# Mutating a nanobody against a STAS/SEC14 domain protein

The target was a STAS/SEC14 domain-containing protein from Xanthomonadales.

Target sequence: MGEASFEVVGDVARFRLTGEQVLESAVQLIADAITRTKEAGLDKLLVDITGIRGIEPPGMSTRLWLMGEWARAGRGHVRTVLVVRREFIDPDRIGVIAGMNSGFISNVFETEPQALDWLLGIRGRDSSKPTSEP

Starting nanobody: QVQLQESGGGLVQPGGSLRLSCAASGLISDSLLWSWYRQAPGKERELVATTYTGLDFIQYADSVKGRFTISRDNAKNTVSLQMNSLKPEDTAVYYCNLIEFRGPREYNYWGQGTQVTVSS

Co-folded model of the target and the binder:
């Protein structure tokens, strides 16, 4: 049985998903978290799924599908970052790039500090597309 | 139940153009990953172009970039491949491939293939 938690810390919504999960329900729970963030008047969401079990790293077609679902949920209003285990990261970041081209500002990292750095950006506010770190 | 109807192949001179089309019937989802593949005699099937309805996503094989354009008509569940500046090495059977997402479930469909021959 998987567990989910949603909380707001400062101006960042945080969603954690742990335990045994099924892909379709995990994707929906994350979409719901995006919607909940938007409804709370926030534009930043950190999703931590490092603790999930029962889902294998998705292939490319599945990554495109789930990015499409999350892009639909946010409608461009919620910058979303995921914290995942390394095996879940596409080294070419095709889904992230496709999402950003469609107005869904997102990224993926192995650690919460990296994810927060990206999510909060450098003060002085970047545009809708983050710059690469040196 | 889902069927793909390919059209537009044929014989053309080098430098010429062809437009391939693939229409799907029987779909229940609008979440569609379209691809064109091709297979020349004695070679493995290769991806030519792909696009997804859920995102602004298009990918091309390096060998066709700048010459081929994939496009889709979502209302008609149709994908097209405009092939310009054709070369003899583009000669192949071209296959339409569709992955339909019904939730996370993938349903994979292949067309029967259409021959494209580029010959002087």
């Amino acid at each position: 049985m998987g567990e989910a938690s949603f909380e707001v810390v400062g101006d960042v919504a945080r969603f954690r998903l742990t335990g045994e999960q099924v892909l379709e329900s995990a994707v929906q729970l994350i979409a719901d978290a995006i919607t909940r963030t938007k409804e709370a008047g926030l534009d930043k969401l950190l999703v931590d799924i490092t603790g999930i079990r029962g889902i294998e790293p998705p292939g490319m077609s599945t990554r495109l599908w789930l990015m499409g679902e999350w892009a639909r949920a946010g409608r461009g209003h919620v910058r979303t970052v995921l914290v995942v285990r390394r095996e879940f990261i596409d080294p070419d970041r095709i889904g992230v790039i496709a999402g950003m081209n469609s107005g869904f500002i997102s990224n993926v990292f192995e650690t919460e500090p990296q994810a927060l750095d990206w999510l909060l950006g450098i003060r002085g506010r970047d545009s809708s597309k983050p710059t690469s770190e040196p | 139940q889902v069927q793909l109807q390919e059209s537009g192949g044929g014989l053309v001179q080098p430098g010429g153009s062809l437009r391939l089309s693939c229409a799907a019937s029987g779909l229940i989802s609008d979440s569609l990953l379209w691809s064109w593949y091709r297979q020349a005699p004695g070679k493995e099937r290769e991806l030519v172009a792909t696009t997804y309805t859920g995102l602004d996503f298009i990918q091309y094989a390096d060998s066709v970039k700048g010459r081929f354009t994939i496009s889709r008509d979502n209302a008609k569940n149709t994908v097209s491949l405009q092939m310009n500046s054709l070369k003899p090495e583009d000669t192949a059977v071209y296959y339409c491939n569709l992955i339909e997402f019904r939730g996370p479930r993938e349903y994979n469909y292949w067309g029967q293939g259409t021959q494209v021959t580029v010959s002087s």

The site was helical. Target residues L23, L64, W65, M67, I94 and A98 offered nonpolar surface, while E24, S61, T62, N101 and S102 supplied polar groups. Numbering runs sequentially along each chain, not by an antibody scheme.

All structures and binding effects here were predicted by a model, not observed in experiments. Each design was built on and compared with the baseline, the best design so far.

## Design 1: F to G at position 57, E to N at 106

Binder F57 in CDR2 lay against target L64, I94 and A98; E106 in CDR3 hydrogen-bonded to target S61 and T62. The design was predicted to bind far more weakly. No reliable pose emerged, possibly reflecting the lost ring, disrupted hydrogen bonds, or both.

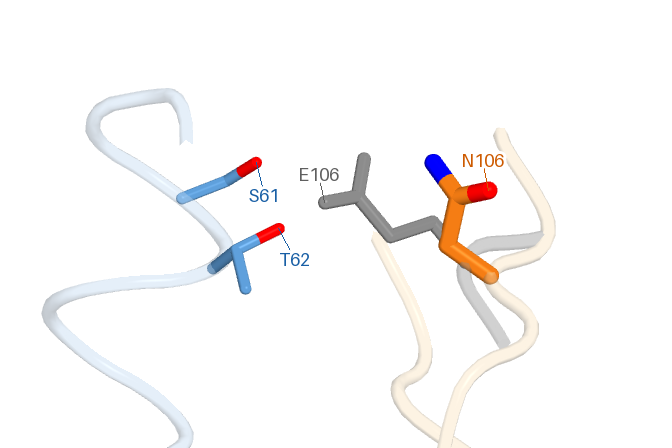
E (gray) to N (orange) at position 106, overlaid on the baseline pose, with target S61 and T62 (blue). Throughout, dashed lines are the polar contacts of just the one model drawn; a bond that most other predictions lack is treated as absent in the text.

## Design 2: I to Y at position 99

Binder I99 in CDR3 only grazed target S61. Tyrosine ranked far lower. The model could not place this nanobody confidently; perhaps the ring lacked room.

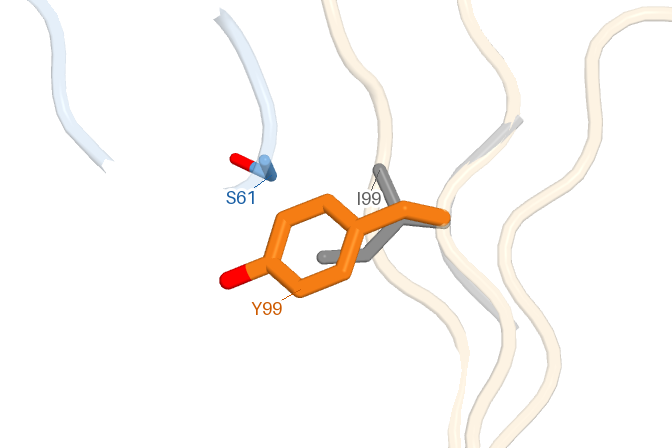
I to Y at position 99, overlaid on the baseline pose near target S61.

## Design 3: L to A at position 33, F to Y at 101

Binder L33 in CDR1 contacted target S61 and L64, and F101 in CDR3 met target S61 and W65. The pair was expected to hurt greatly. The pose became uncertain: alanine may have left a cavity, or the added hydroxyl may have fitted poorly.

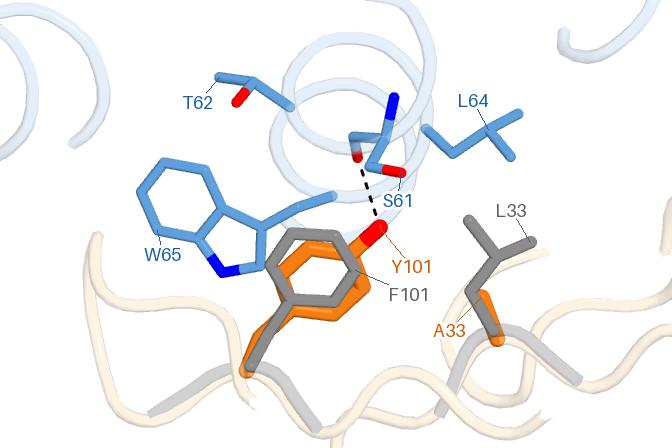
L to A at position 33 and F to Y at 101, with target S61, T62, L64 and W65.

## Design 4: P to L at position 104, E to T at 106

In CDR3, P104 rested on target L23, E24 and W65, while E106 bonded to target S61 and T62. Predicted binding was much worse, with no dependable pose. Leucine might have crowded the site, or threonine fallen short of glutamate's partners.

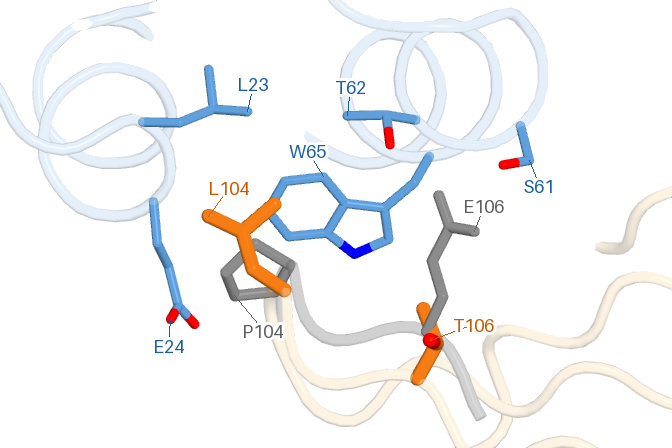
P to L at position 104 and E to T at 106, with target L23, E24, S61, T62 and W65.

## Design 5: L to A at position 33, Y to E at 52

Binder L33 touched target S61 and L64; Y52 in CDR2 covered target L64 and W65. This was expected to be a far weaker binder. Its placement was unresolved, plausibly because both mutations stripped nonpolar cover from target L64.

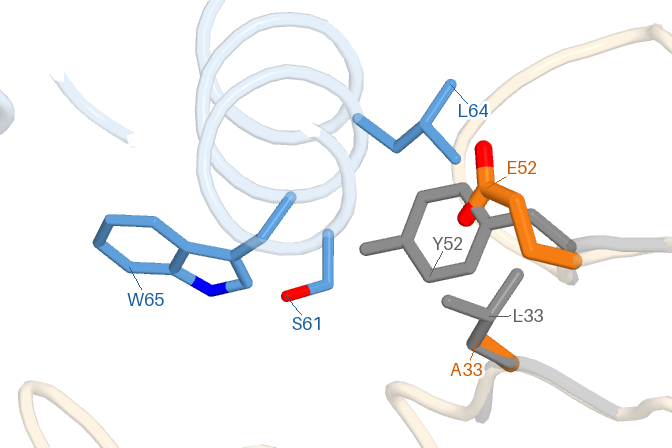
L to A at position 33 and Y to E at 52, overlaid on the baseline pose with target S61, L64 and W65.

## Design 6: L to S at position 55, D to S at 56

In CDR2, L55 nestled among target L64, M67, G68 and A98. Binder D56 contacted target N101 and S102, with a backbone hydrogen bond to the latter. The design ranked much lower and lacked a convincing pose. Losing leucine's hydrophobic bulk was a plausible cause, though not isolated.

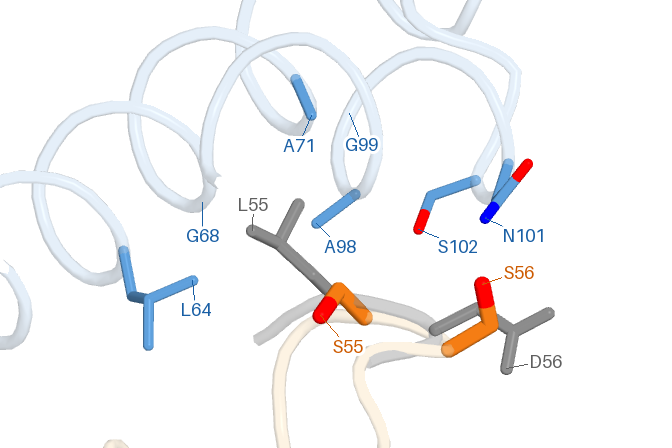
L to S at position 55 and D to S at 56, overlaid on the baseline pose near target L64, A98, N101 and S102.

## Design 7: P to R at position 104, E to F at 106

Binder P104 adjoined target L23, E24 and W65, and binder E106 engaged target S61 and T62. The mutations were expected to hurt severely. No trustworthy complex resulted; phenylalanine's inability to replace the hydrogen bonds, or the added bulk, could have been responsible.

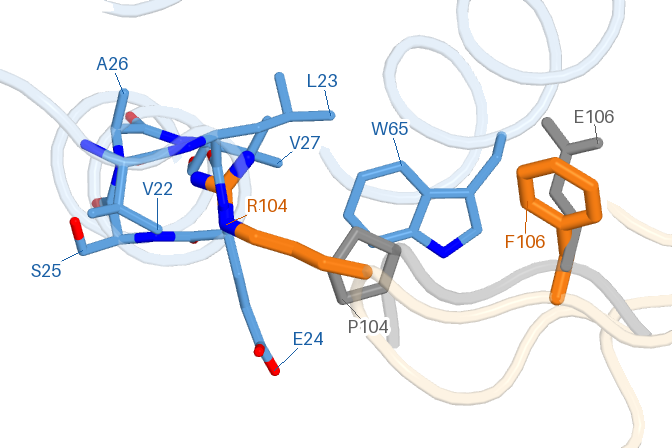
P to R at position 104 and E to F at 106, overlaid on the baseline pose near target L23, E24 and W65.

## Design 8: F to V at position 101, G to R at 103

Binder F101 touched target S61 and W65, and G103 in CDR3 made a backbone hydrogen bond to that tryptophan. The design ranked about level, so the starting nanobody remained the baseline.

The arginine contacted target E24 and W65, forming a salt bridge to E24 and a hydrogen bond to target T62. However, valine kept only target W65, binder L33 lost target L64, and binder P104 lost target E24 and W65. Gains and losses apparently cancelled.

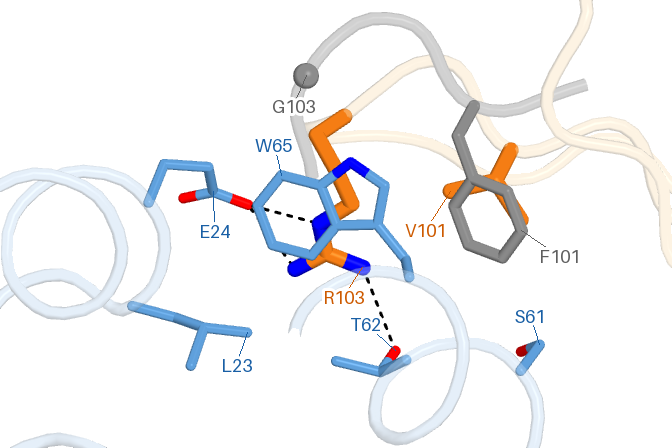
F to V at position 101 and G to R at 103, with target E24, S61, T62 and W65.

## Design 9: Y to P at position 52, F to L at 101

Binder Y52 and F101 shared target W65, also touching target L64 and S61, respectively. The design was predicted to bind much worse, with no settled pose. Proline may have distorted CDR2, or losing both rings may have uncovered the tryptophan.

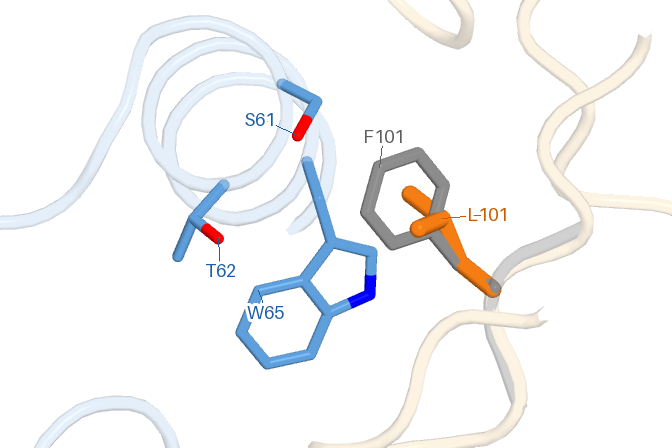
F to L at position 101, overlaid on the baseline pose with target S61, T62 and W65.

## Design 10: D to N at position 56, P to A at 104

Binder D56 sat against target N101 and S102, and binder P104 against target L23, E24 and W65. The design was predicted to bind far more tightly and became the baseline.

Asparagine gained a hydrogen bond to the backbone of target N101 and kept the backbone bond to target S102, but packed only against N101. Alanine retained proline's contacts. The new bond, the removed charge or a less constrained CDR3 could each have contributed.

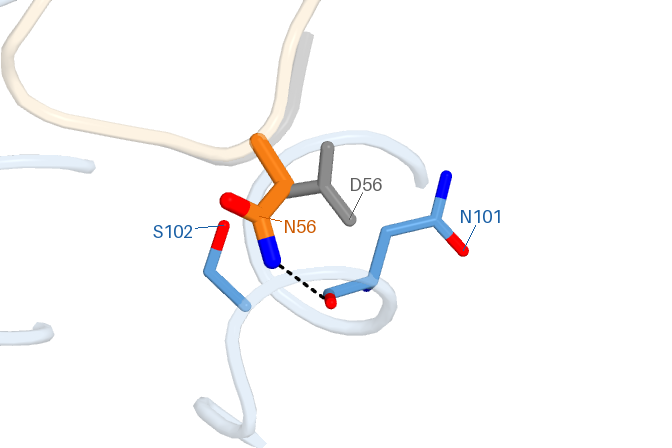
D to N at position 56, with target N101 and S102.

## Design 11: L to Y at position 55

Binder L55 occupied the space between target L64, M67, G68 and A98. Tyrosine ranked far lower and gave no reliable pose. The hollow probably suited leucine better than a longer, rigid ring with a polar tip.

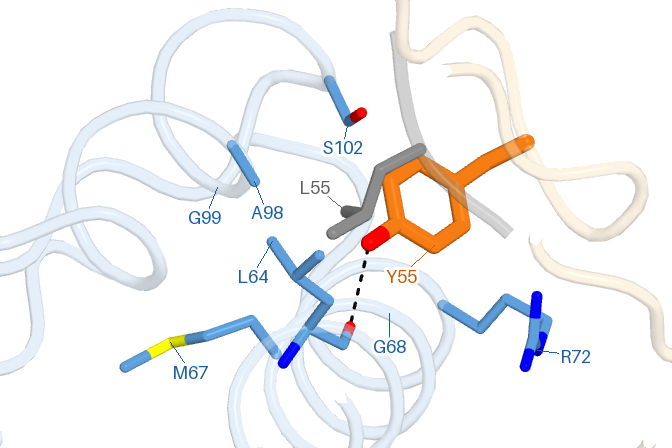
L to Y at position 55, with target L64, M67, G68 and A98.

## Design 12: F to M at position 101

Binder F101 leaned on target S61 and W65. The methionine design was expected to be a stronger binder and was carried forward. Both contacts survived, and binder I99 now packed against target S61. The flexible side chain may have let CDR3 settle closer.

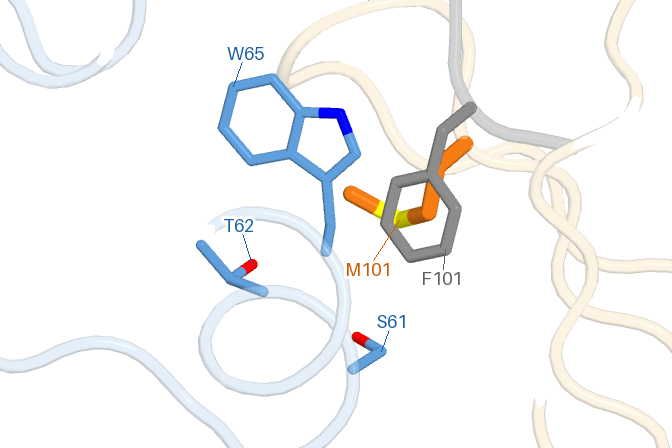
F to M at position 101, with target S61, T62 and W65.

## Design 13: G to K at position 54, N to V at 56

In CDR2, G54 just brushed target G68, while N56 hydrogen-bonded to target N101 and S102. This design was predicted to bind better and replaced the baseline.

Lysine found no consistent partner. Valine lost the bond to target N101 but packed against both N101 and S102, preserving the backbone bond to S102. That packing may have helped; contacts did not explain any contribution from lysine.

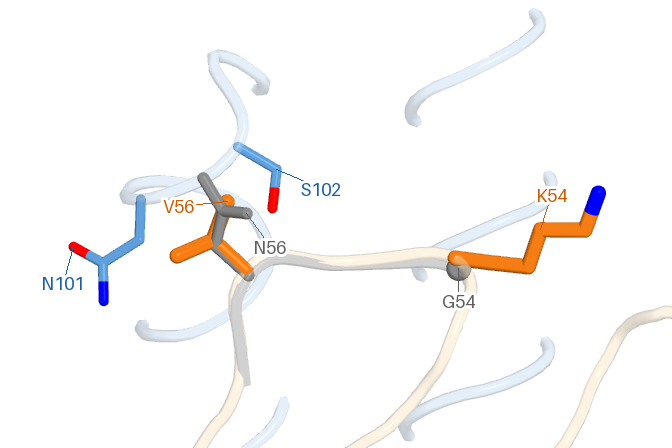
G to K at position 54 and N to V at 56, with target N101 and S102.

## Design 14: S to R at position 31, L to Y at 55

S31 in CDR1 made marginal contact with target W65, and binder L55 met target L64, M67, G68 and A98. Predicted binding was far weaker, and the pose was uncertain. Tyrosine alone had ranked far lower in design 11, so it could have sufficed here; arginine's effect remained unknown.

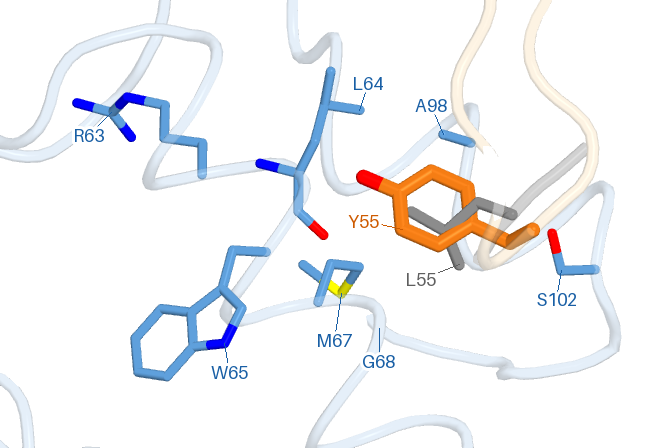
L to Y at position 55, overlaid on the baseline pose near target L64, M67, G68 and A98.

## Design 15: Y to M at position 52

Binder Y52 spanned target L64 and W65. The mutation was expected to hurt badly and left no credible pose. Hydrophobicity alone seemed insufficient to replace tyrosine's broad ring.

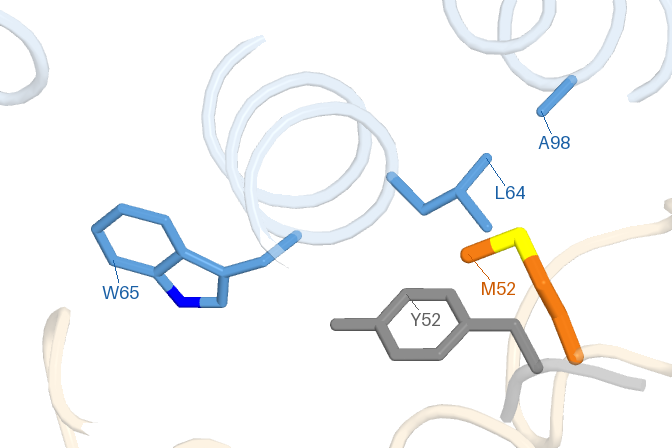
Y to M at position 52, with target L64, W65 and A98.

## The resulting nanobody

Design 13 was the overall best, ranking far above the start with a confidently predicted interface. It carried G to K at position 54, D to V at 56, F to M at 101 and P to A at 104.

Final sequence: QVQLQESGGGLVQPGGSLRLSCAASGLISDSLLWSWYRQAPGKERELVATTYTKLVFIQYADSVKGRFTISRDNAKNTVSLQMNSLKPEDTAVYYCNLIEMRGAREYNYWGQGTQVTVSS

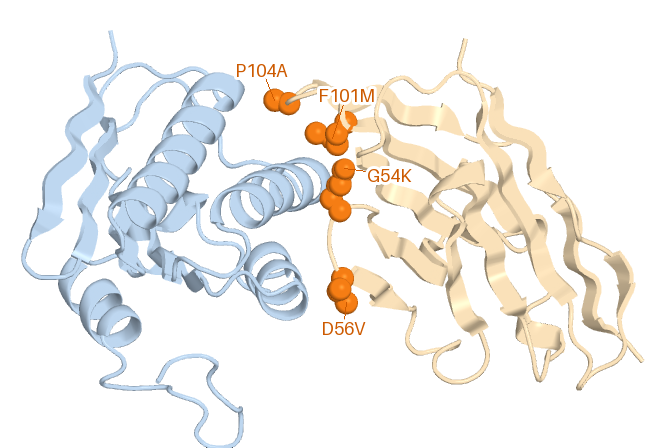
The final complex, with the target pale blue, the binder pale orange and side chains changed from the start as orange spheres.

## What the predictions favored

The predictions favored nonpolar cover around target L64 and W65, supplied by binder L33, Y52, L55 and F57. Single mutations supported keeping tyrosine at 52, leucine at 55 and isoleucine at 99. Evidence for binder L33, F57 and the hydrogen-bonding E106 came only from paired mutations.

Flexible methionine was preferred over phenylalanine at binder position 101. The higher-ranking designs also had uncharged asparagine or valine at 56 and small alanine at 104, though neither position was tested alone. Backbone hydrogen bonds linked binder 56 and 103 to target S102 and W65 in the final model.

The predictions disfavored tyrosine at binder positions 55 and 99, loss of the ring at 52, and combinations that shrank L33, L55 or F57 or replaced E106.